User: Which surface of ATP synthase subunit delta from Ruminobacter does this 64-residue minibinder cover?

Target: MSDYATVARPYARAAFAYAEEHNRTDEWFEFLSMLNQVTVMSDVLSSANCFTDEYKLDFLRKILDGHLDKNQENFIKLLLEYKRIEAVADIFEQYQEMYDELKKLGKAEVVSARKLSSADLDKVKNRLETKYDKKFEVVNTVDPSIIGGLILKIDDKVIDESISGKLGKLSSSLLS

Starting binder: SEIERRLRRERENLIVLYIKARIKGDRELSAEAERLLKIALDMIERGEVPSEELVRRFREELAK

Computed backbone of the complex, before any changes:
């Protein structure tokens, strides 16, 4: 088996960069997983057979119906053009490594009426990292229109703790 | 060596930019973009780091 890992890396990096830029990393993960499964279960896509690139693309459109957008088709066309179908397993593996690393780094936004100190943000970060057992990037966004307290968004989920005054009591002591 | 690692990294980064542009676009990239990529990759094969200007022009052509 040739060293597909080296030739796979720019494809995996580009797919992940595109997907991340467009907030579609989950969708591209599923797409690449399915593409990998097709290459495992069928030899239609293999560079060793005589099927045209057009035939192979039409085959994938049928198998992956509803899971191919225009950009994912462009990616497939590129793999066929440069005969990189045999690298798909390594492309998916390397995409998955970047995907898992992204999920391991949590993202939290703390929305407050006034700017929080760096010390307060560090306390929030440490609490989150302990609670979820992963590293977090924490940013503070000031929104003077909130009625007080904090709005905590974790990985684009809103954790609204402003109901009843619970968050007000815990604003400077979110630590356990 | 350090220069060899830098050349390998630069080569890969150029190829990543090209692939990403192909993913984004509905049409083939300009002939100028492909010409600039070839020049840069030929320089790297000779052991030369492509200039910042060459890479900047390549990025500009990819964005068209």
């Amino acid at each position: 088996m040739s060293d597909y890992a080296t030739v796979a890396r720019p494809y995996a990096r580009a797919a992940f960069a595109y997907a991340e830029e467009h907030n579609r990393t989950d969708e591209w993960f599923e797409f690449l997983s399915m593409l990998n499964q097709v290459t495992v279960m069928s030899d239609v896509l293999s560079s060793a057979n005589c099927f045209t690139d057009e035939y192979k693309l039409d085959f994938l459109r049928k198998i992956l119906d509803g899971h191919l957008d225009k950009n994912q088709e462009n990616f497939i066309k590129l793999l066929l053009e440069y005969k990189r179908i045999e690298a798909v397993a390594d492309i998916f593996e390397q995409y998955q490594e970047m995907y898992d690393e992204l999920k391991k780094l949590g993202k939290a936004e703390v929305v407050s009426a006034r700017k929080l100190s760096s010390a307060d943000l560090d306390k929030v970060k440490n609490r989150l990292e302990t609670k979820y057992d992963k590293k977090f990037e924490v940013v503070n966004t000031v929104d003077p229109s909130i009625i007080g307290g904090l709005i905590l968004k974790i990985d684009d989920k809103v954790i609204d703790e402003s109901i009843s005054g619970k968050l007000g009591k815990l604003s400077s002591s979110l630590l356990s | 060596s350090e220069i060899e690692r830098r050349l390998r990294r630069e080569r890969e980064n150029l190829i990543v930019l090209y692939i990403k542009a192909r993913i984004k676009g509905d049409r083939e990239l300009s002939a100028e973009a492909e010409r600039l990529l070839k020049i840069a990759l030929d320089m790297i094969e000779r052991g030369e780091v492509p200039s910042e200007e060459l890479v900047r022009r390549f990025r500009e052509e990819l964005a068209k």

Expert: It covers a helical face where the target's P10, Y11, A14, Y18, W28, F75 and L78 form a largely nonpolar patch, bordered by charged R9, R13, E21 and E81. The binder's first helix lays I15, V16, I19 and I23 on the patch, while its E12, K20 and R22 make salt bridges with the border.

All structures and outcomes here are computed, with each verdict resting on a predicted interface score and not on an experiment. Each step is compared with the incumbent, the best design so far.

User: What happens with Y18F and R27K in the binder?

Expert: Together they give a predicted gain, and both enter the incumbent. Binder position 18, on the first helix, loses its hydroxyl and its hydrogen bond to target Y82. Loop position 27 makes no lasting contact with either side chain. On the binder's second helix, L37 and K38 now rest against target Y82, while binder E34 approaches the like-charged target E81. The new packing may explain the gain, but neither mutation can be credited alone.

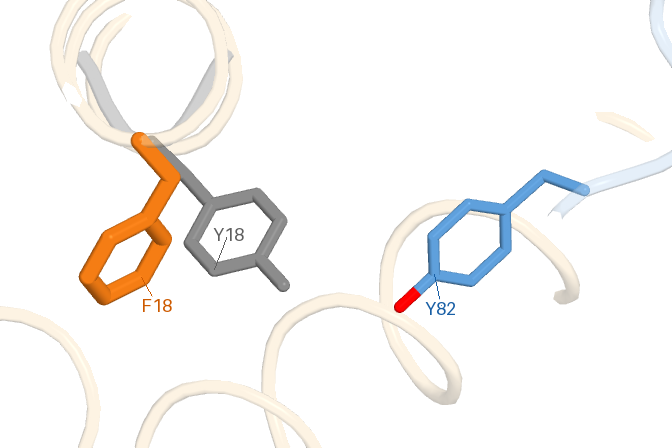
Y18F beside target Y82, with the old side chain gray, the new one orange and the target residue blue. The close-ups each come from a single predicted structure, whose polar contacts are dashed; the text follows the consensus of the predictions, so the two can differ.

User: What about I19Q, on the first helix?

Expert: I19Q is far inferior by the score. Isoleucine sits among target P10, Y11, A14 and L78. Glutamine adds a hydrogen bond to the Y11 backbone but loses A14, and binder L37 and K38 leave target Y82. A polar amide probably suits this greasy site poorly, even with a bonding partner.

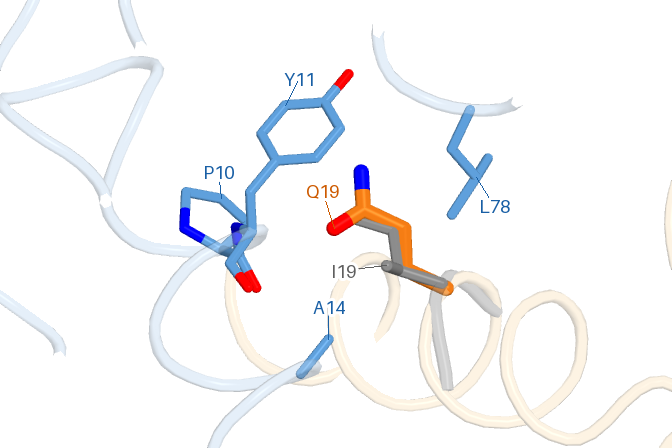
I19Q among target P10, Y11, A14 and L78.

User: And I23S together with K38P?

Expert: This step brings a large predicted loss. Binder I23 nestles among target A14, Y18, W28, N71 and F75, its backbone hydrogen-bonded to N71 and N74, while binder K38 leans on target Y82. The variant cannot be placed reliably, so its contacts are unknown. Serine removes nonpolar bulk and proline can disrupt a helix; either could be responsible.

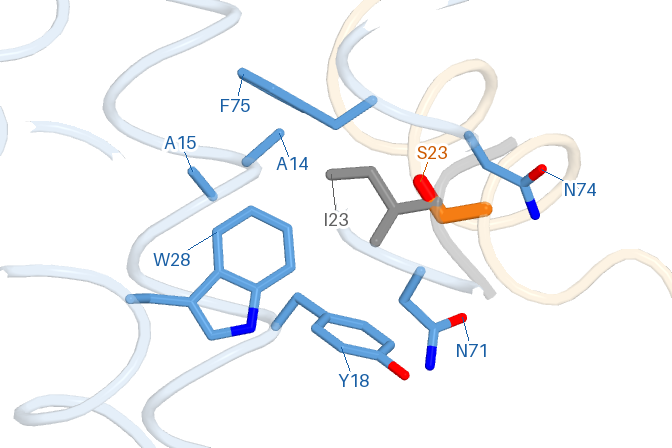
I23S with target A14, Y18, W28, N71 and F75.

User: How does V16F with I23Y fare?

Expert: The pair is expected to reduce affinity sharply. Binder V16 normally lies against target P10, R13 and A14, two helical turns from binder I23. With aromatic rings at both positions, no trustworthy arrangement emerges. Crowding is plausible, though the two effects cannot be separated.

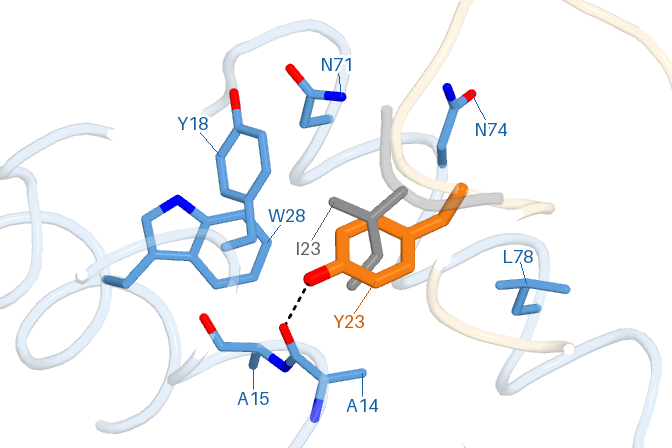
I23Y with target A14, Y18, W28, N71 and L78.

User: What does L37D do on the second helix?

Expert: L37D causes a large predicted loss. Leucine packs against target Y82, whereas aspartate finds no steady partner, and binder K38 loses that ring too. Binder F18 picks up target L78 and Y82 without making up the difference. A short, charged side chain seems ill suited to covering an aromatic surface.

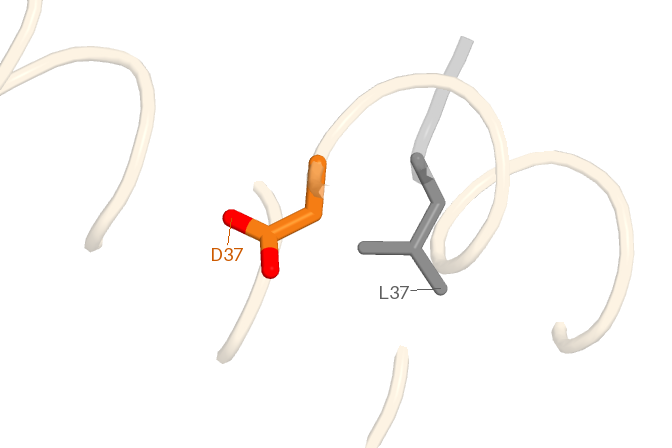
L37D, with the old binder laid onto the new pose and no target residue near enough to draw.

User: And L41G, one turn along?

Expert: By the score, L41G is far inferior. In the incumbent, this leucine touches target Y11 and Y82, and its backbone hydrogen-bonds to target R84. Glycine keeps none of this, and binder L37 and K38 also come off Y82. Lost packing and a more flexible helix may both contribute.

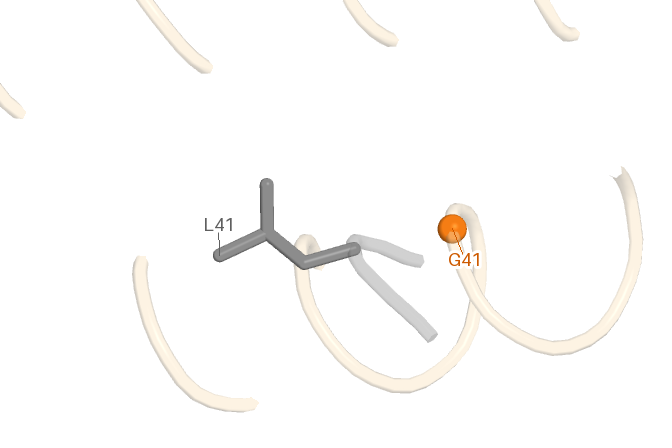
L41G, with the old binder overlaid on the new pose and no target residue in drawing range.

User: What comes of V16I plus I23G?

Expert: A large predicted loss follows. Binder position 16 grows slightly beside target P10, R13 and A14, while position 23 gives up the whole side chain that meets target W28 and F75. The modelled complex is too uncertain to show new contacts. An emptied pocket is a reasonable guess, but this step does not isolate it.

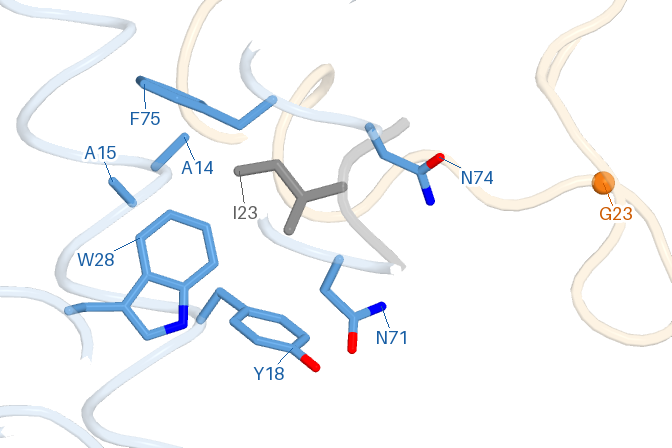
I23G laid onto the earlier design's pose, with target A14, Y18, W28 and F75.

User: What about I23A alone?

Expert: I23A is expected to reduce affinity greatly, and again the binder has no dependable placement. Alanine favors helices, so the likelier problem is that a methyl group cannot fill the space among target Y18, W28 and F75. Losing isoleucine here could also account for the paired results, although it does not clear the accompanying mutations.

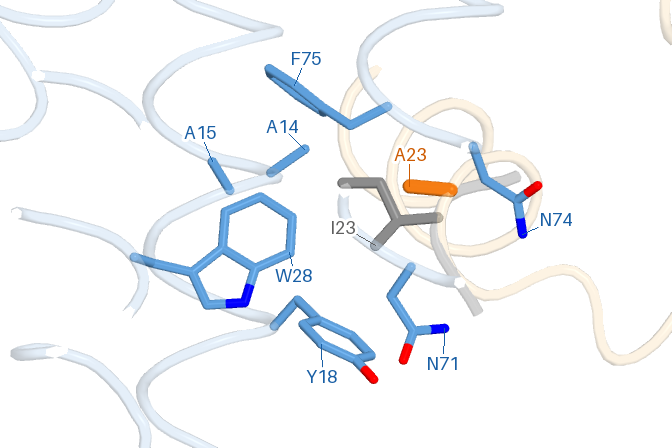
I23A with target A14, Y18, W28 and F75.

User: How does R22Y compare?

Expert: R22Y is far inferior by the score. On the first helix, arginine lies along target L78 and forms a salt bridge with E81. Tyrosine keeps L78 and adds target N74, but cannot supply the charge, which probably matters here. The bridge between binder K24 and target E21 also disappears.

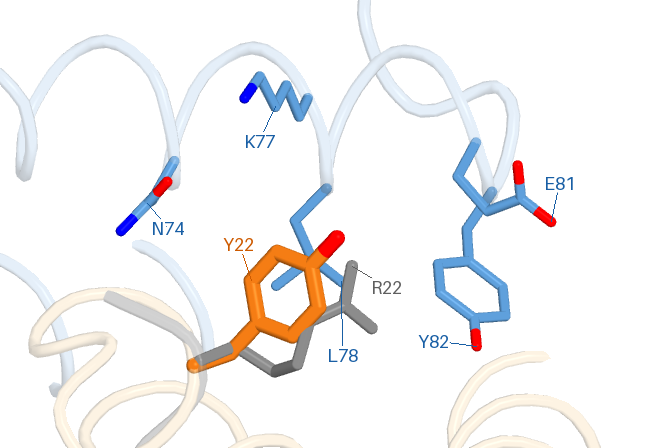
R22Y with target N74, K77, L78, E81 and Y82.

User: And R22I?

Expert: R22I also gives a large predicted loss. Isoleucine retains target L78 and makes a backbone hydrogen bond to N74, but the E81 bridge is gone, as is the packing of binder L37 and K38 on target Y82. Nonpolar contact apparently replaces only part of what arginine does.

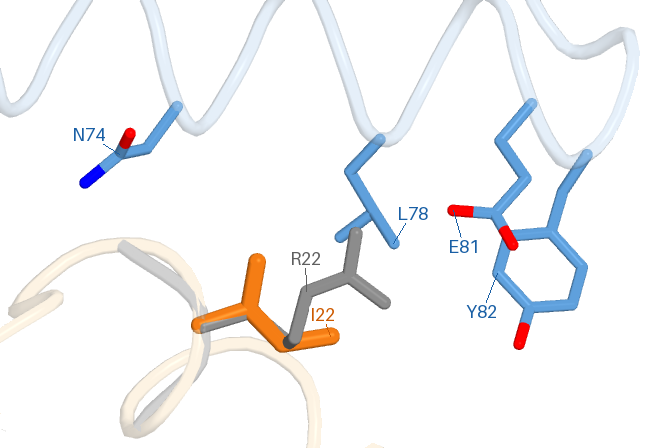
R22I with target N74, L78, E81 and Y82.

User: What happens with V16L and K38R?

Expert: Together they are expected to reduce affinity substantially. Leucine keeps valine's contacts with target R13 and A14 but loses P10, and arginine gives up lysine's contact with target Y82. Binder N13 also loses its hydrogen bond to R13. The longer leucine may shift the first helix, though either mutation could carry the cost.

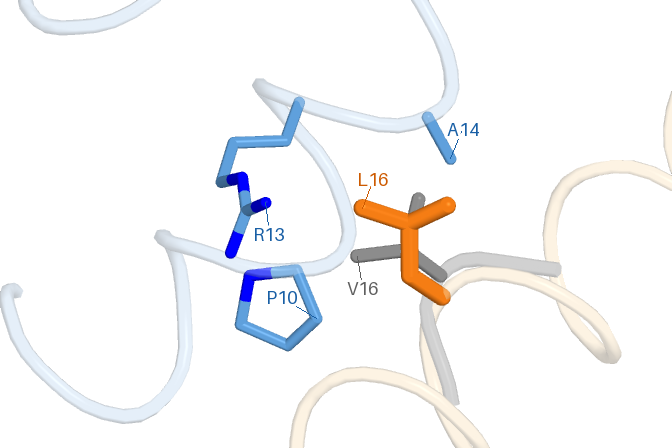
V16L with target P10, R13 and A14.

User: What about L41W?

Expert: The score rates L41W far inferior. Tryptophan holds none of leucine's contacts with target Y11, Y82 and R84, and binder L37 leaves Y82 as well. Being hydrophobic seems insufficient here without a shape that fits.

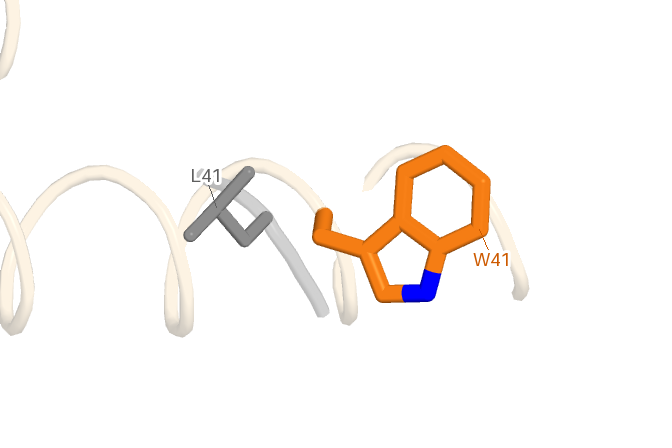
L41W, with the old binder laid onto the new pose and no target residue close enough to show.

User: How does K20I turn out?

Expert: K20I is about level by the score, so the incumbent keeps lysine. That first-helix residue touches target A17 and Y18 and bridges to E21. Isoleucine touches target A14 instead, and binder E12 gains packing against target R13. Either this bridge contributes little or the new contacts offset its loss.

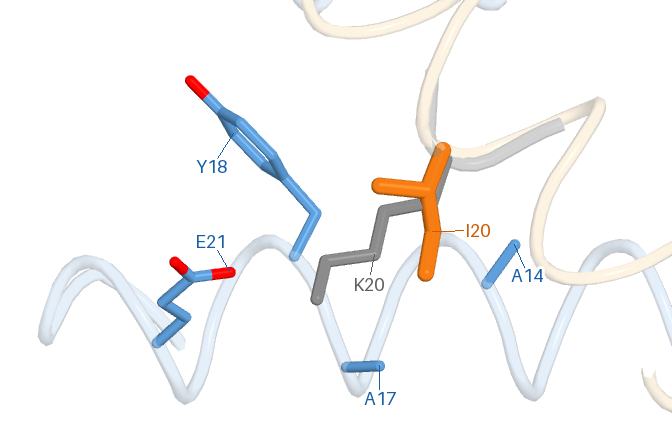
K20I with target A14, A17, Y18 and E21.

User: And E12R, earlier on that helix?

Expert: E12R produces a large predicted loss. Glutamate pairs with target R9 and R13, whereas arginine only grazes R13, and the hydrogen bond from binder N13 to that residue goes too. The likely cause is a positive charge facing an already positive edge.

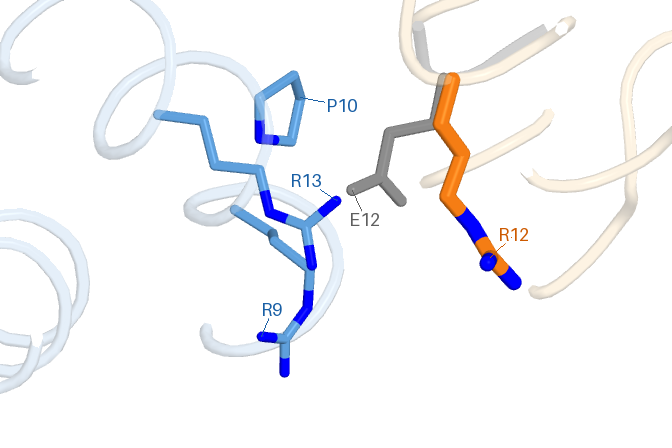
E12R with target R9, P10 and R13.

User: What does L41N do?

Expert: L41N is inferior by the score, though less severely than glycine or tryptophan. Asparagine also loses target Y11, Y82 and R84. It is roughly leucine's size but polar, so these substitutions together suggest that both size and nonpolar character count.

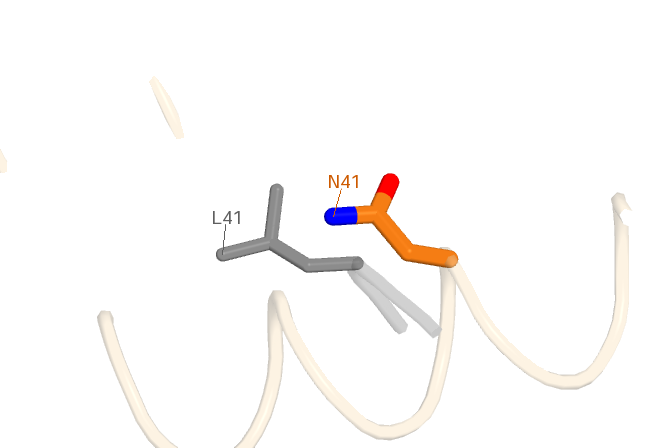
L41N, with the old binder superimposed on the new pose and no target residue near enough to draw.

User: What about L37Y?

Expert: L37Y is expected to enhance affinity and joins the incumbent. Tyrosine preserves leucine's packing on target Y82, reaches L78 and hydrogen-bonds to Y11. Its ring plausibly covers more nonpolar surface while its hydroxyl finds a partner. The gain comes even though binder L41 loses its backbone bond to target R84.

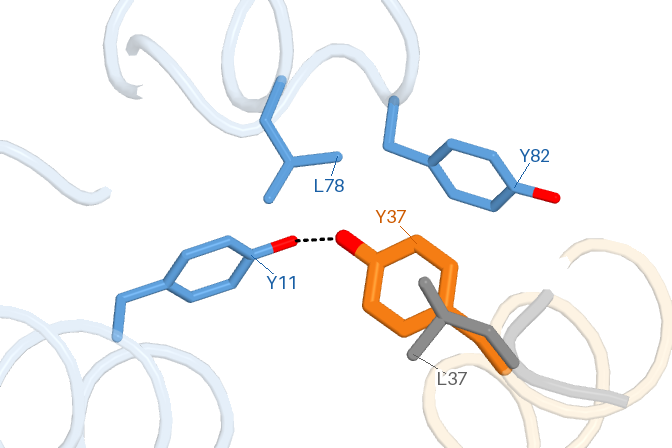
L37Y with target Y11, L78 and Y82.

User: And Y37K from there?

Expert: Y37K brings a large predicted loss. Lysine merely brushes target Y82, giving up the L78 packing and the Y11 hydrogen bond. With aspartate also faring poorly, this site appears to prefer a bulky, uncharged side chain over either charge.

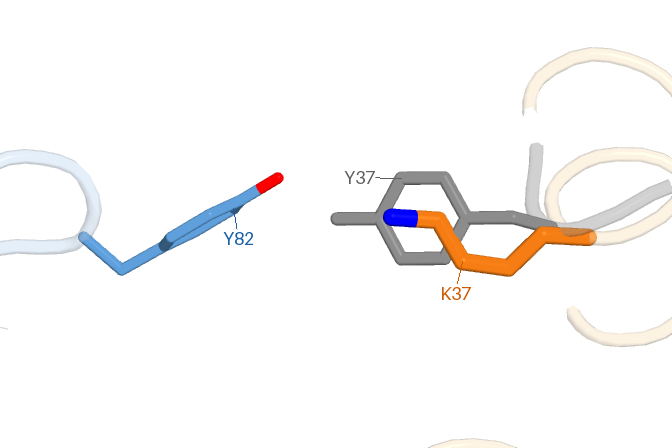
Y37K beside target Y82, with the old binder laid onto the new pose.

User: How does E34D fare on the second helix?

Expert: E34D leaves the score essentially unchanged and is not carried forward. Both side chains put a negative charge near target E81, so shortening it presumably does little to alter any repulsion.

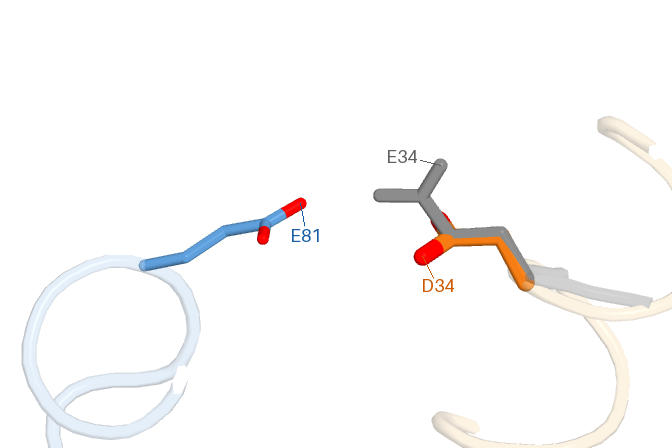
E34D beside target E81.

User: What happens with R22L?

Expert: R22L is expected to reduce affinity markedly. Leucine still touches target L78 but cannot bridge to E81. Binder Y37 also loses L78, and binder I44 loses target T6. Tyrosine, isoleucine and leucine all keep L78 at this position and all fall well short, which points to arginine's charge.

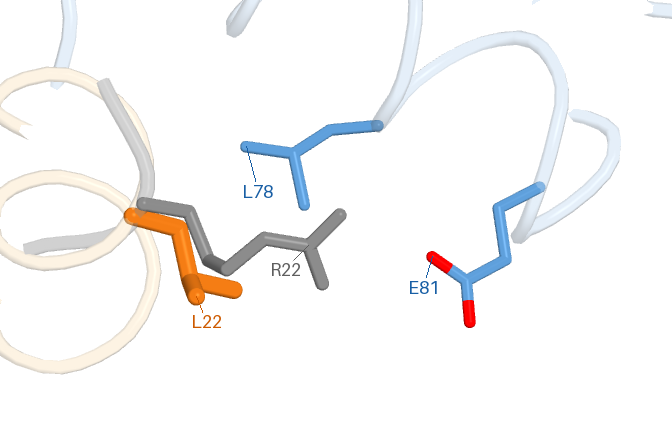
R22L with target L78 and E81.

User: Which design is best overall, and what does this target want from a binder?

Expert: The best carries Y18F, R27K and L37Y. It is far superior to the start by the score, and its interface is predicted with confidence.

Final binder: SEIERRLRRERENLIVLFIKARIKGDKELSAEAERLYKIALDMIERGEVPSEELVRRFREELAK

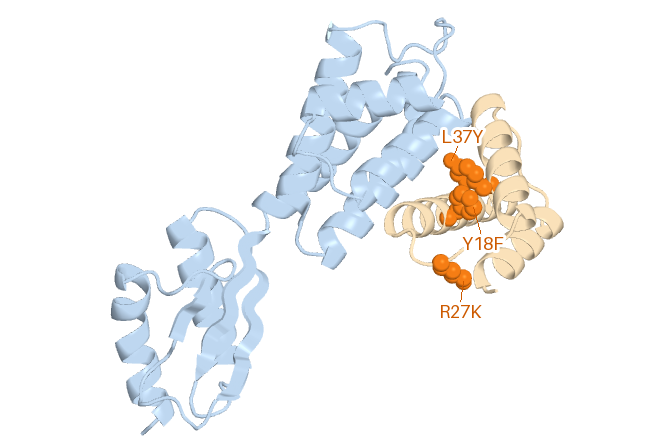
The whole final complex, with the target pale blue, the binder pale orange and the side chains changed by Y18F, R27K and L37Y as orange spheres.

The predictions favor a closely fitted nonpolar core with complementary charges at its edges. On the binder's first helix, that means isoleucine at 19 against target P10, Y11, A14 and L78, and isoleucine at 23 among target Y18, W28 and F75. Valine is the cautious choice at 16, which is never mutated alone. On the second helix, they favor tyrosine at 37 and leucine at 41, which between them cover target Y11, L78 and Y82.

At the edges, they favor binder E12 facing target R9 and R13, and binder R22 facing target E81. Binder D42 and E45 also bridge to target R84 in the final model, though no step tests them. K20I and E34D are tolerated without benefit.

The changes to avoid, by these predictions, are a polar residue at binder position 19, a smaller one at 23, a charge at 37, and a tiny, polar or oversized one at 41, along with reversing the charge at 12 or removing it at 22.